# Shaping a nanobody against an EthD domain protein

The target is an EthD domain-containing protein from Shimazuella. The site of interest combines a helical surface with neighboring strands.

Target sequence: MMKLEALFTVTTDKDTFKHHIHHQILPYVYKMPYIDKIELTPFFDTPNDIQEQFLEKPIHYQLALYMKEEDVRSAFASESGQELAAYLRSLGDFMTTAAGDTKVFYRWDLEQLKG

Starting nanobody: QVQLVESGGGLVQPGGSLRLSCAASRSMDRYIQMGWYRQAPGKERESVASHLIFGLTLYADSVKGRFTISRDNAKNTVYLQMNSLKPEDTAVYYCTTIPYRDFEDSWGQGTQVTVSS

The two are predicted to dock like this:
């Protein structure tokens, strides 16, 4: 399962950026085909003195899209996927992205011992 | 609407390297997602490498670890670095925008890569 992750690092106040998330980004995401799961994590505020010691930029939101690897090209070829891609491009330095092959382990998976 | 011109193909021995270039006629910011496809004689066109949003690069299993896609928006150019080339990599290589409305109009003419001893 591919995880496409964006961390939103902003120079504006977080309420303004919350508006962008809910009114600009999420509507495009909801229209995209092939998305199996969406995560949105609004982070707590980090005090400025801690922020400057440990983080280059404040991180306010995490968005993750989950889909099968074979579906990624088709999802972003869709009209809504292209609109999302264009909008995220316009955000410039407000966003850091990564992609990976996520694996999830639950406690019961470790307790199921069959030969 | 956008013209794509591939270059850098040629004849190379197995184990050799080539770097393909794809020059676009206009700014590639509108075409955020770009890719390389190839077609060998008698086979269907297949995806080789894609440069997508979120910094995601996707590769066909047959080229993983050997090929690297990259992009220089200032030069309106996408590259495919091909290392450790094999005879089965012989094909015409096409640069394309990832399909959006006019994907067929956004293909280049292709560049031939031949890997032969």
């Amino acid at each position: 399962m591919m995880k496409l992750e964006a961390l939103f690092t902003v120079t504006t106040d977080k309420d303004t950026f919350k508006h962008h998330i809910h009114h600009q980004i999420l509507p495009y995401v909801y229209k995209m085909p092939y998305i199996d799961k969406i995560e949105l994590t609004p982070f707590f505020d980090t005090p400025n003195d801690i922020q400057e010691q440990f983080l280059e930029k404040p991180i306010h939101y995490q968005l993750a899209l989950y889909m099968k690897e074979e579906d990624v090209r088709s999802a972003f070829a869709s009209e809504s996927g292209q609109e999302l891609a264009a909008y995220l491009r316009s955000l410039g330095d407000f966003m850091t992205t990564a992609a990976g092959d996520t694996k999830v382990f639950y406690r019961w998976d470790l307790e199921q011992l069959k030969g | 609407q956008v013209q794509l011109v591939e270059s850098g193909g040629g004849l190379v021995q197995p184990g050799g390297s080539l770097r393909l270039s794809c020059a676009a006629s206009r700014s590639m910011d509108r075409y955020i997602q770009m890719g390389w496809y190839r077609q060998a004689p008698g086979k269907e066109r297949e995806s080789v490498a894609s440069h997508l949003i979120f910094g995601l690069t996707l590769y066909a299993d047959s080229v993983k670890g050997r090929f690297t896609i990259s992009r220089d928006n200032a030069k309106n150019t996408v590259y495919l670095q091909m290392n450790s080339l094999k005879p089965e990599d012989t094909a015409v290589y096409y640069c394309t925008t990832i399909p959006y409305r006019d994907f067929e109009d956004s293909w280049g003419q292709g560049t031939q890569v031949t890997v032969s001893s």

Every structure and binding effect here is computed by a model, not measured. Residues are numbered sequentially along each chain, without an antibody numbering scheme. Each round makes substitutions in the parent, the best nanobody so far.

## Round 1: Q33V and F103E

Q33 lies in binding loop CDR1 and F103 in CDR3. The starting nanobody cannot be placed reliably, so their contacts are unknown. Does this variant gain or lose affinity?

Prediction: It loses affinity. Placement stays uncertain, leaving no contacts to explain why.

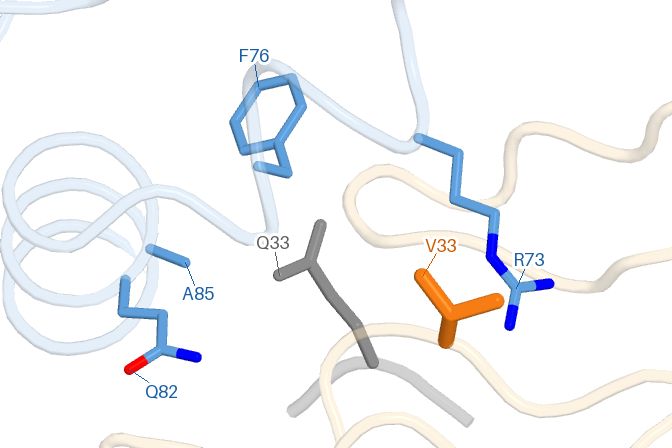
Q33V with target R73, F76, Q82 and A85; close-ups show the old side chain gray, the new orange and target residues blue. These views use one predicted model apiece and draw its polar contacts as dashes; the text follows the consensus of the predictions, so the two can differ.

## Round 2: I53L and L58N

In CDR2, one substitution shifts a branch and the other adds polarity. Is binding tighter or looser?

Prediction: Looser, with still no dependable pose to interpret.

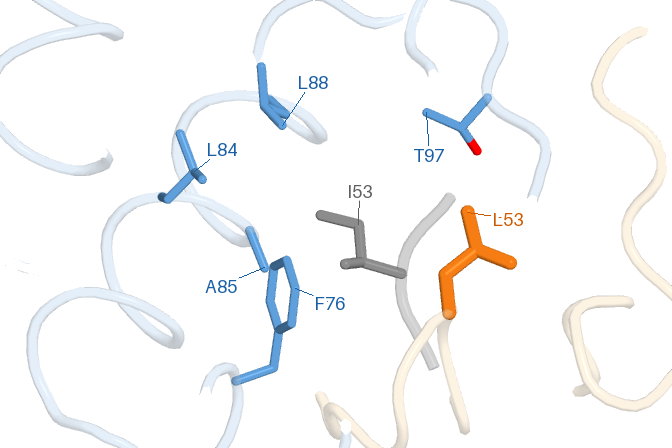
I53L with target F76, A85 and L88.

## Round 3: L52T and P99V

CDR2 takes a smaller, polar residue, and CDR3 gives up a rigid proline. Which way does binding move?

Prediction: Downward. The docking remains unresolved, as does the cause.

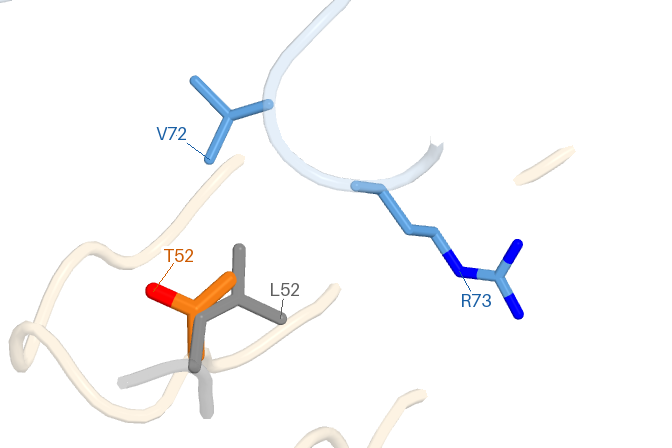
L52T with target V72 and R73.

## Round 4: I32V and L52Y

A CDR1 side chain shortens, and one in CDR2 becomes aromatic. Any binding penalty?

Prediction: None; it's a bonus, and this becomes the parent. A defined pose emerges, with V32 against target F76 and A85, and Y52 against target V72 and R73. The ring may supply a broad packing surface while valine fits a tight space, but neither earns separate credit.

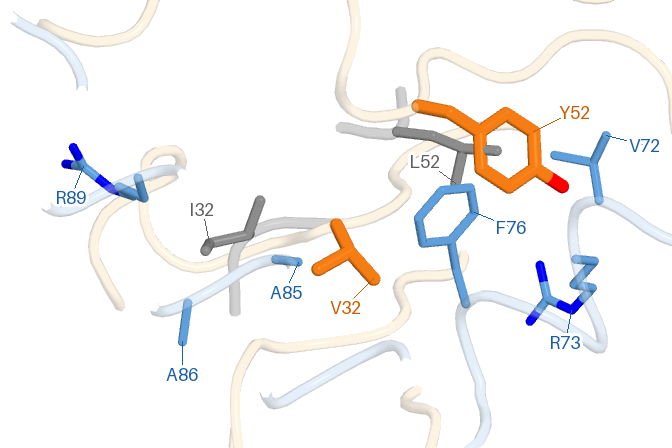
L52Y and I32V with target V72, R73, F76 and A85.

## Round 5: Q33V and F103E

In this parent, Q33 hydrogen-bonds to target R73, and F103 grazes target Q82. Is affinity gained or lost?

Prediction: Lost, and the pose becomes uncertain. Valine cannot keep that hydrogen bond, and glutamate may be repelled by nearby target E79; either could contribute.

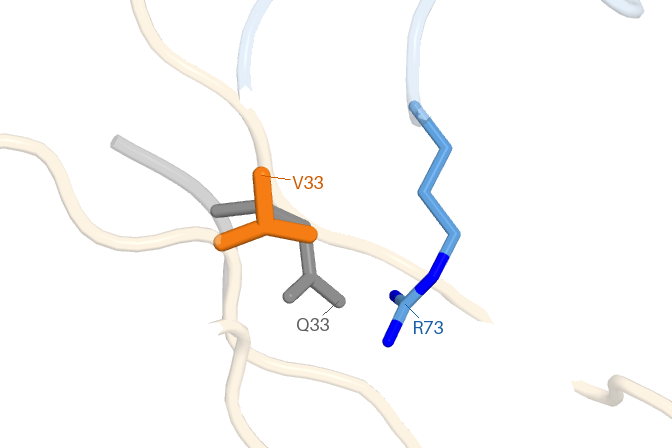
Q33V with target R73.

## Round 6: F54W and D105Q

F54 nestles among target residues including L4, F76, L88 and T97, while D105 forms a salt bridge with target R73. Does the variant bind more tightly or more loosely?

Prediction: Far more loosely, with no reliable placement. Tryptophan may be too bulky, and neutral glutamine cannot balance arginine's charge.

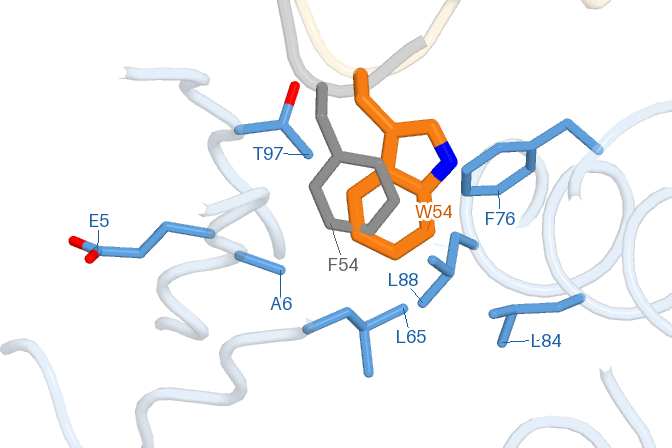
F54W with target F76, L88 and T97.

## Round 7: V32L and I98M

V32 touches target F76 and A85; I98, in CDR3, touches target R73, A77 and Q82. In which direction does binding change?

Prediction: Downward. L32 keeps the same partners, M98 trades target Q82 for F76, and binder T96 loses its hydrogen bond to target R73. The longer side chains may nudge the interface out of register.

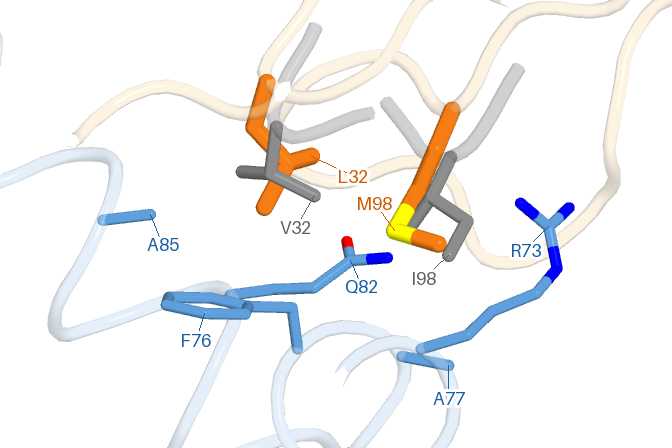
I98M and V32L with target R73, F76, A77 and A85.

## Round 8: D29S and L58V

D29, in CDR1, holds target R89 through a salt bridge and a backbone hydrogen bond. L58 rests against target E69 and V72. Is there a penalty?

Prediction: Yes, a large one, and the pose is no longer trustworthy. Serine lacks the charge, and valine may fall short of leucine's partners.

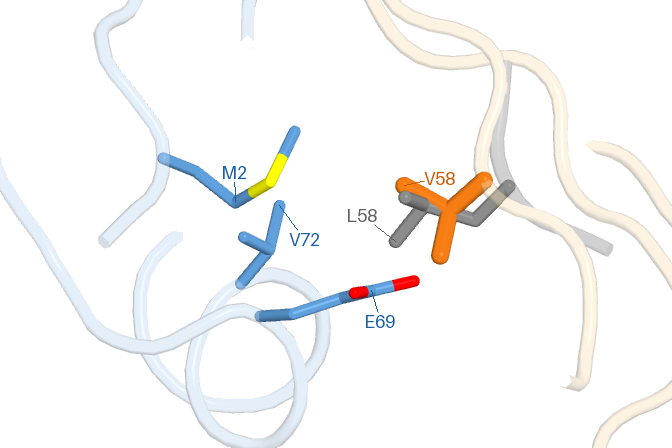
L58V with target M2, E69 and V72.

## Round 9: L56S and Y100R

L56 contacts target V72 and A99, while Y100 lies along target A85, A86 and R89. Does affinity rise or fall?

Prediction: It falls sharply, leaving no clear pose. Serine probably sacrifices nonpolar packing, and arginine would bring like charge toward target R89.

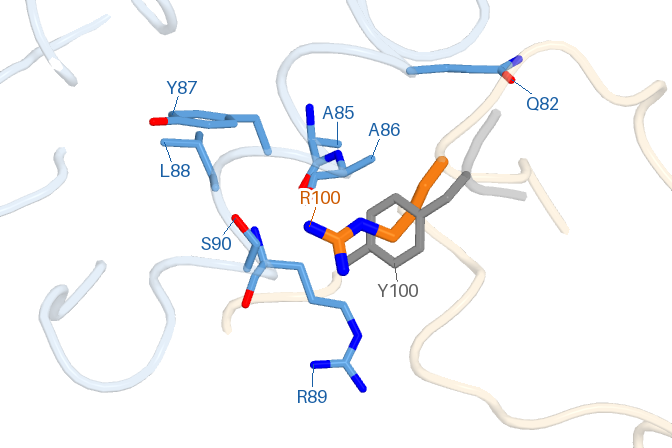
Y100R, overlaid on the parent's pose, with target A85, A86 and R89.

## Round 10: V32Y and T96Q

V32 sits against target F76 and A85, and T96 hydrogen-bonds to target R73. Tighter or looser than the parent?

Prediction: Much looser, and the docking is doubtful. Both side chains grow, so crowding is plausible, consistent with leucine at position 32 earlier.

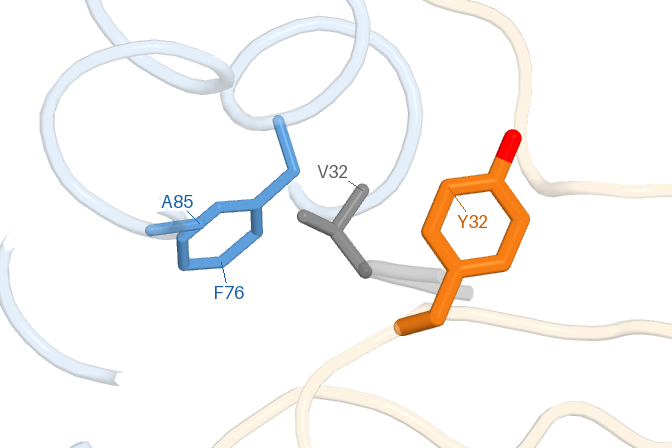
V32Y, overlaid on the parent's pose, with target F76 and A85.

## Round 11: Y52M and L58F

Y52 covers target V72 and R73, while L58 meets target E69 and V72. Where does binding go?

Prediction: Steeply downward, without a settled pose. Position 52 may need a ring, whereas 58 may prefer leucine's shape to phenylalanine, valine or asparagine.

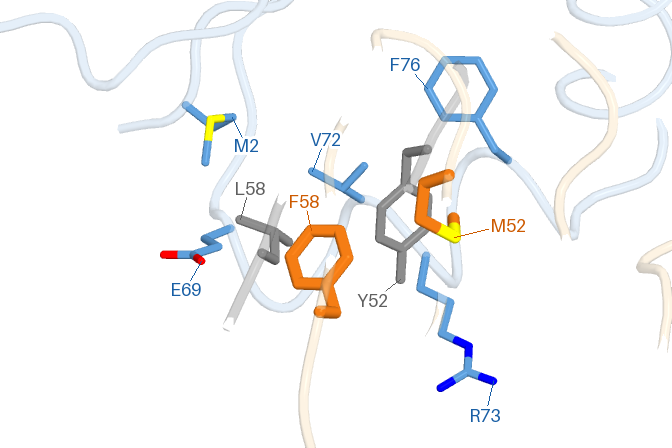
L58F and Y52M with target E69, V72 and R73.

## Round 12: I53A and I98H

I53 leans on target F76 and A85, and I98 on target R73, A77 and Q82. Any cost to binding?

Prediction: Yes, a heavy one, and placement becomes unreliable. Polar, flat histidine may fit isoleucine's niche poorly; alanine's share cannot be separated.

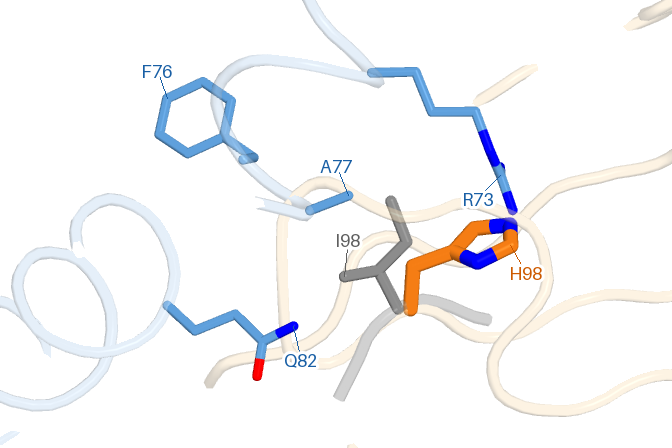
I98H, overlaid on the parent's pose, with target R73, A77 and Q82.

## Round 13: D29N and G55P

D29 pairs with target R89, and G55 brushes target T97 and A99. Does the variant gain or lose affinity?

Prediction: It loses a great deal, along with a credible pose. Asparagine removes the charge, and proline may distort the CDR2 backbone.

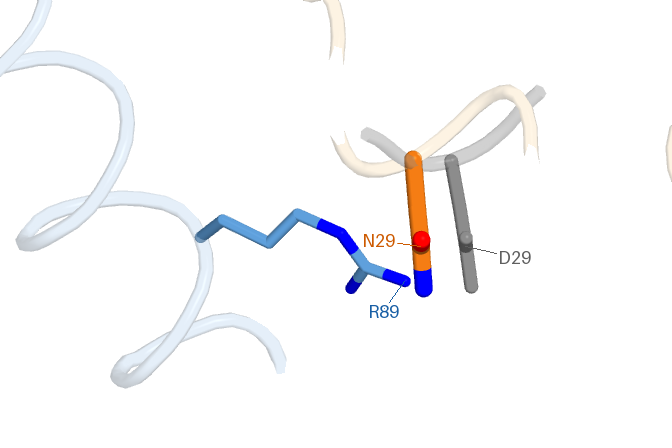
D29N, overlaid on the parent's pose, with target R89.

## Round 14: Y31F and Q33V

Y31 has no consistent target contact, while Q33 hydrogen-bonds to target R73. Would you expect tighter or looser binding?

Prediction: Tighter, and both substitutions carry forward. V33 packs against target R73. Binder Y52 gains a hydrogen bond to that arginine's backbone and contact with target F76, while V32 reaches target Q82. Binder D29, I53 and F54 shed some contacts.

The loops may be resettling. Since Q33V also appears in round 5 on the same parent, its companion matters: F103E may hurt, Y31F may help, or both.

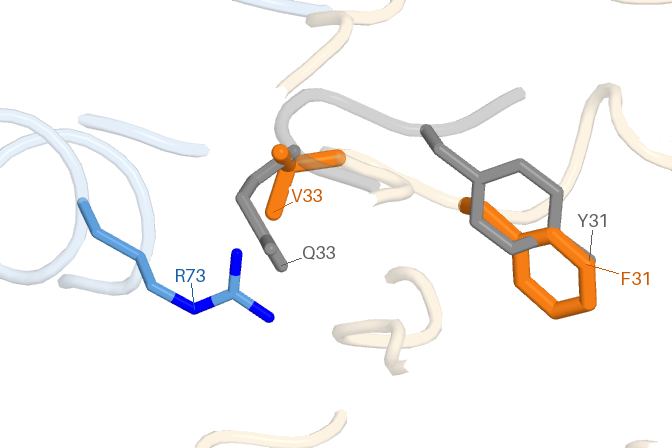
Q33V and Y31F with target R73.

## Round 15: F54L and D105R

F54 now contacts target F76, A85, L88 and T97, and D105 still pairs with target R73. Which way does binding shift?

Prediction: Far downward, with the pose unresolved. Reversing the charge likely repels target R73, and leucine may match phenylalanine's space poorly.

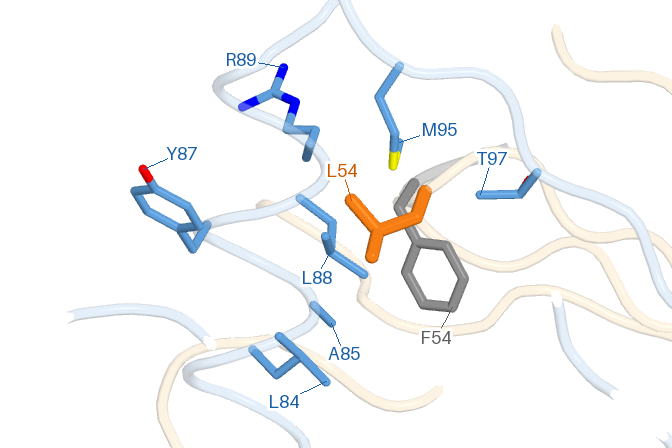
F54L, overlaid on the parent's pose, with target A85, L88 and T97.

## Round 16: D29W and P99Y

D29 makes its salt bridge to target R89, and P99 only skims target Q82. Does binding pay a penalty?

Prediction: Yes, a large one, although the pose stays defined. W29 packs against target R89 and forms a backbone hydrogen bond with it, while Y99 scarcely reaches target Q82. The salt bridge disappears, as do V33's packing on target R73 and Y52's recently gained contacts. These losses may outweigh extra packing by binder I53 and F54.

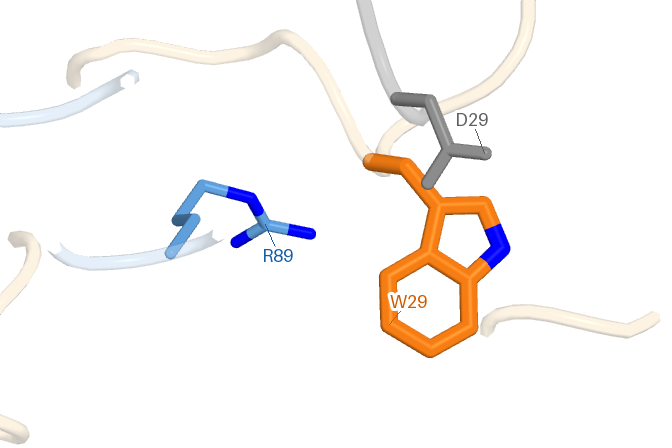
D29W with target R89.

## Round 17: I53S and R101G

I53 lies against target A85 and R89. R101 makes a backbone hydrogen bond to target Q82 and a salt bridge with target E83. Is affinity gained or lost?

Prediction: Gained, and both substitutions are kept. S53 only grazes the old partners, while G101 retains the backbone bond but forfeits the salt bridge. Binder S50 gains a hydrogen bond to target R73, and F103 stops packing against target Q82.

The loops may settle more comfortably, though the contacts do not fully explain the gain. Smallness at 53 is no sure explanation, given the loss with alanine in round 12.

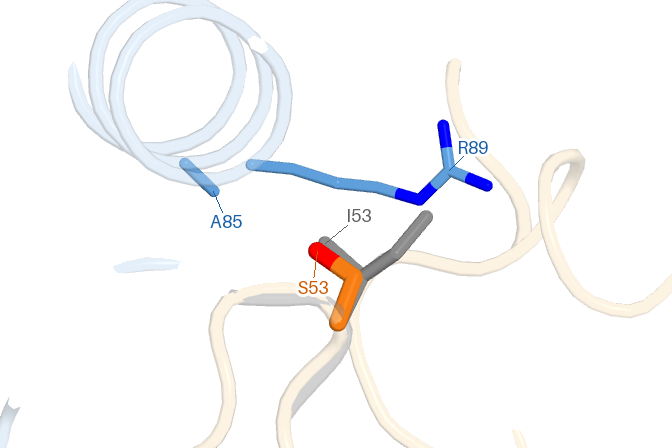
I53S with target A85 and R89.

## What does this target want?

The best design carries Y31F, I32V, Q33V, L52Y, I53S and R101G. It is predicted to bind far better than the start, with moderate confidence in its interface.

Final sequence: QVQLVESGGGLVQPGGSLRLSCAASRSMDRFVVMGWYRQAPGKERESVASHYSFGLTLYADSVKGRFTISRDNAKNTVYLQMNSLKPEDTAVYYCTTIPYGDFEDSWGQGTQVTVSS

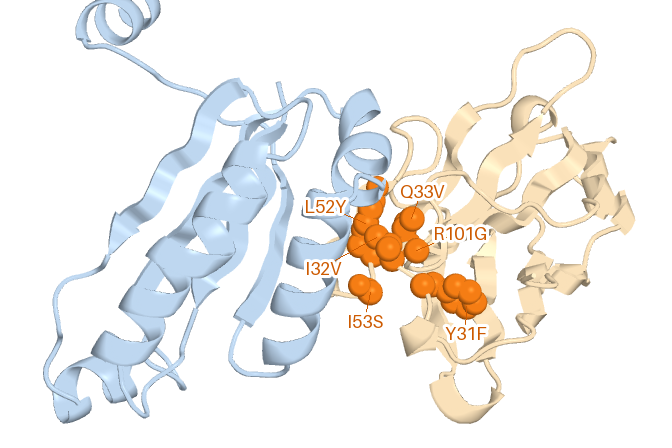
The final complex, with the target pale blue, the binder pale orange and side chains differing from the start as orange spheres.

The predictions favor surrounding target R73 with complementary binder chemistry: negative charge at D105, small hydrogen-bonding hydroxyls at S50 and T96, and packing from V33, Y52 and I98. For the nonpolar surface around target V72, F76 and L88 and the adjacent strands, they favor a compact valine at binder position 32, tyrosine at 52, phenylalanine at 54 and leucines at 56 and 58. In CDR3, Y100 lies on target Q82 and A86, while the backbones of G101 and D102 hydrogen-bond to that glutamine.

They disfavor enlarging binder position 32, resizing 54 or 58, replacing I98, and removing the acid at 105. Keeping binder D29 also looks prudent, although its salt bridge is not among the final contacts. Because every substitution comes paired with another, each preference remains an inference.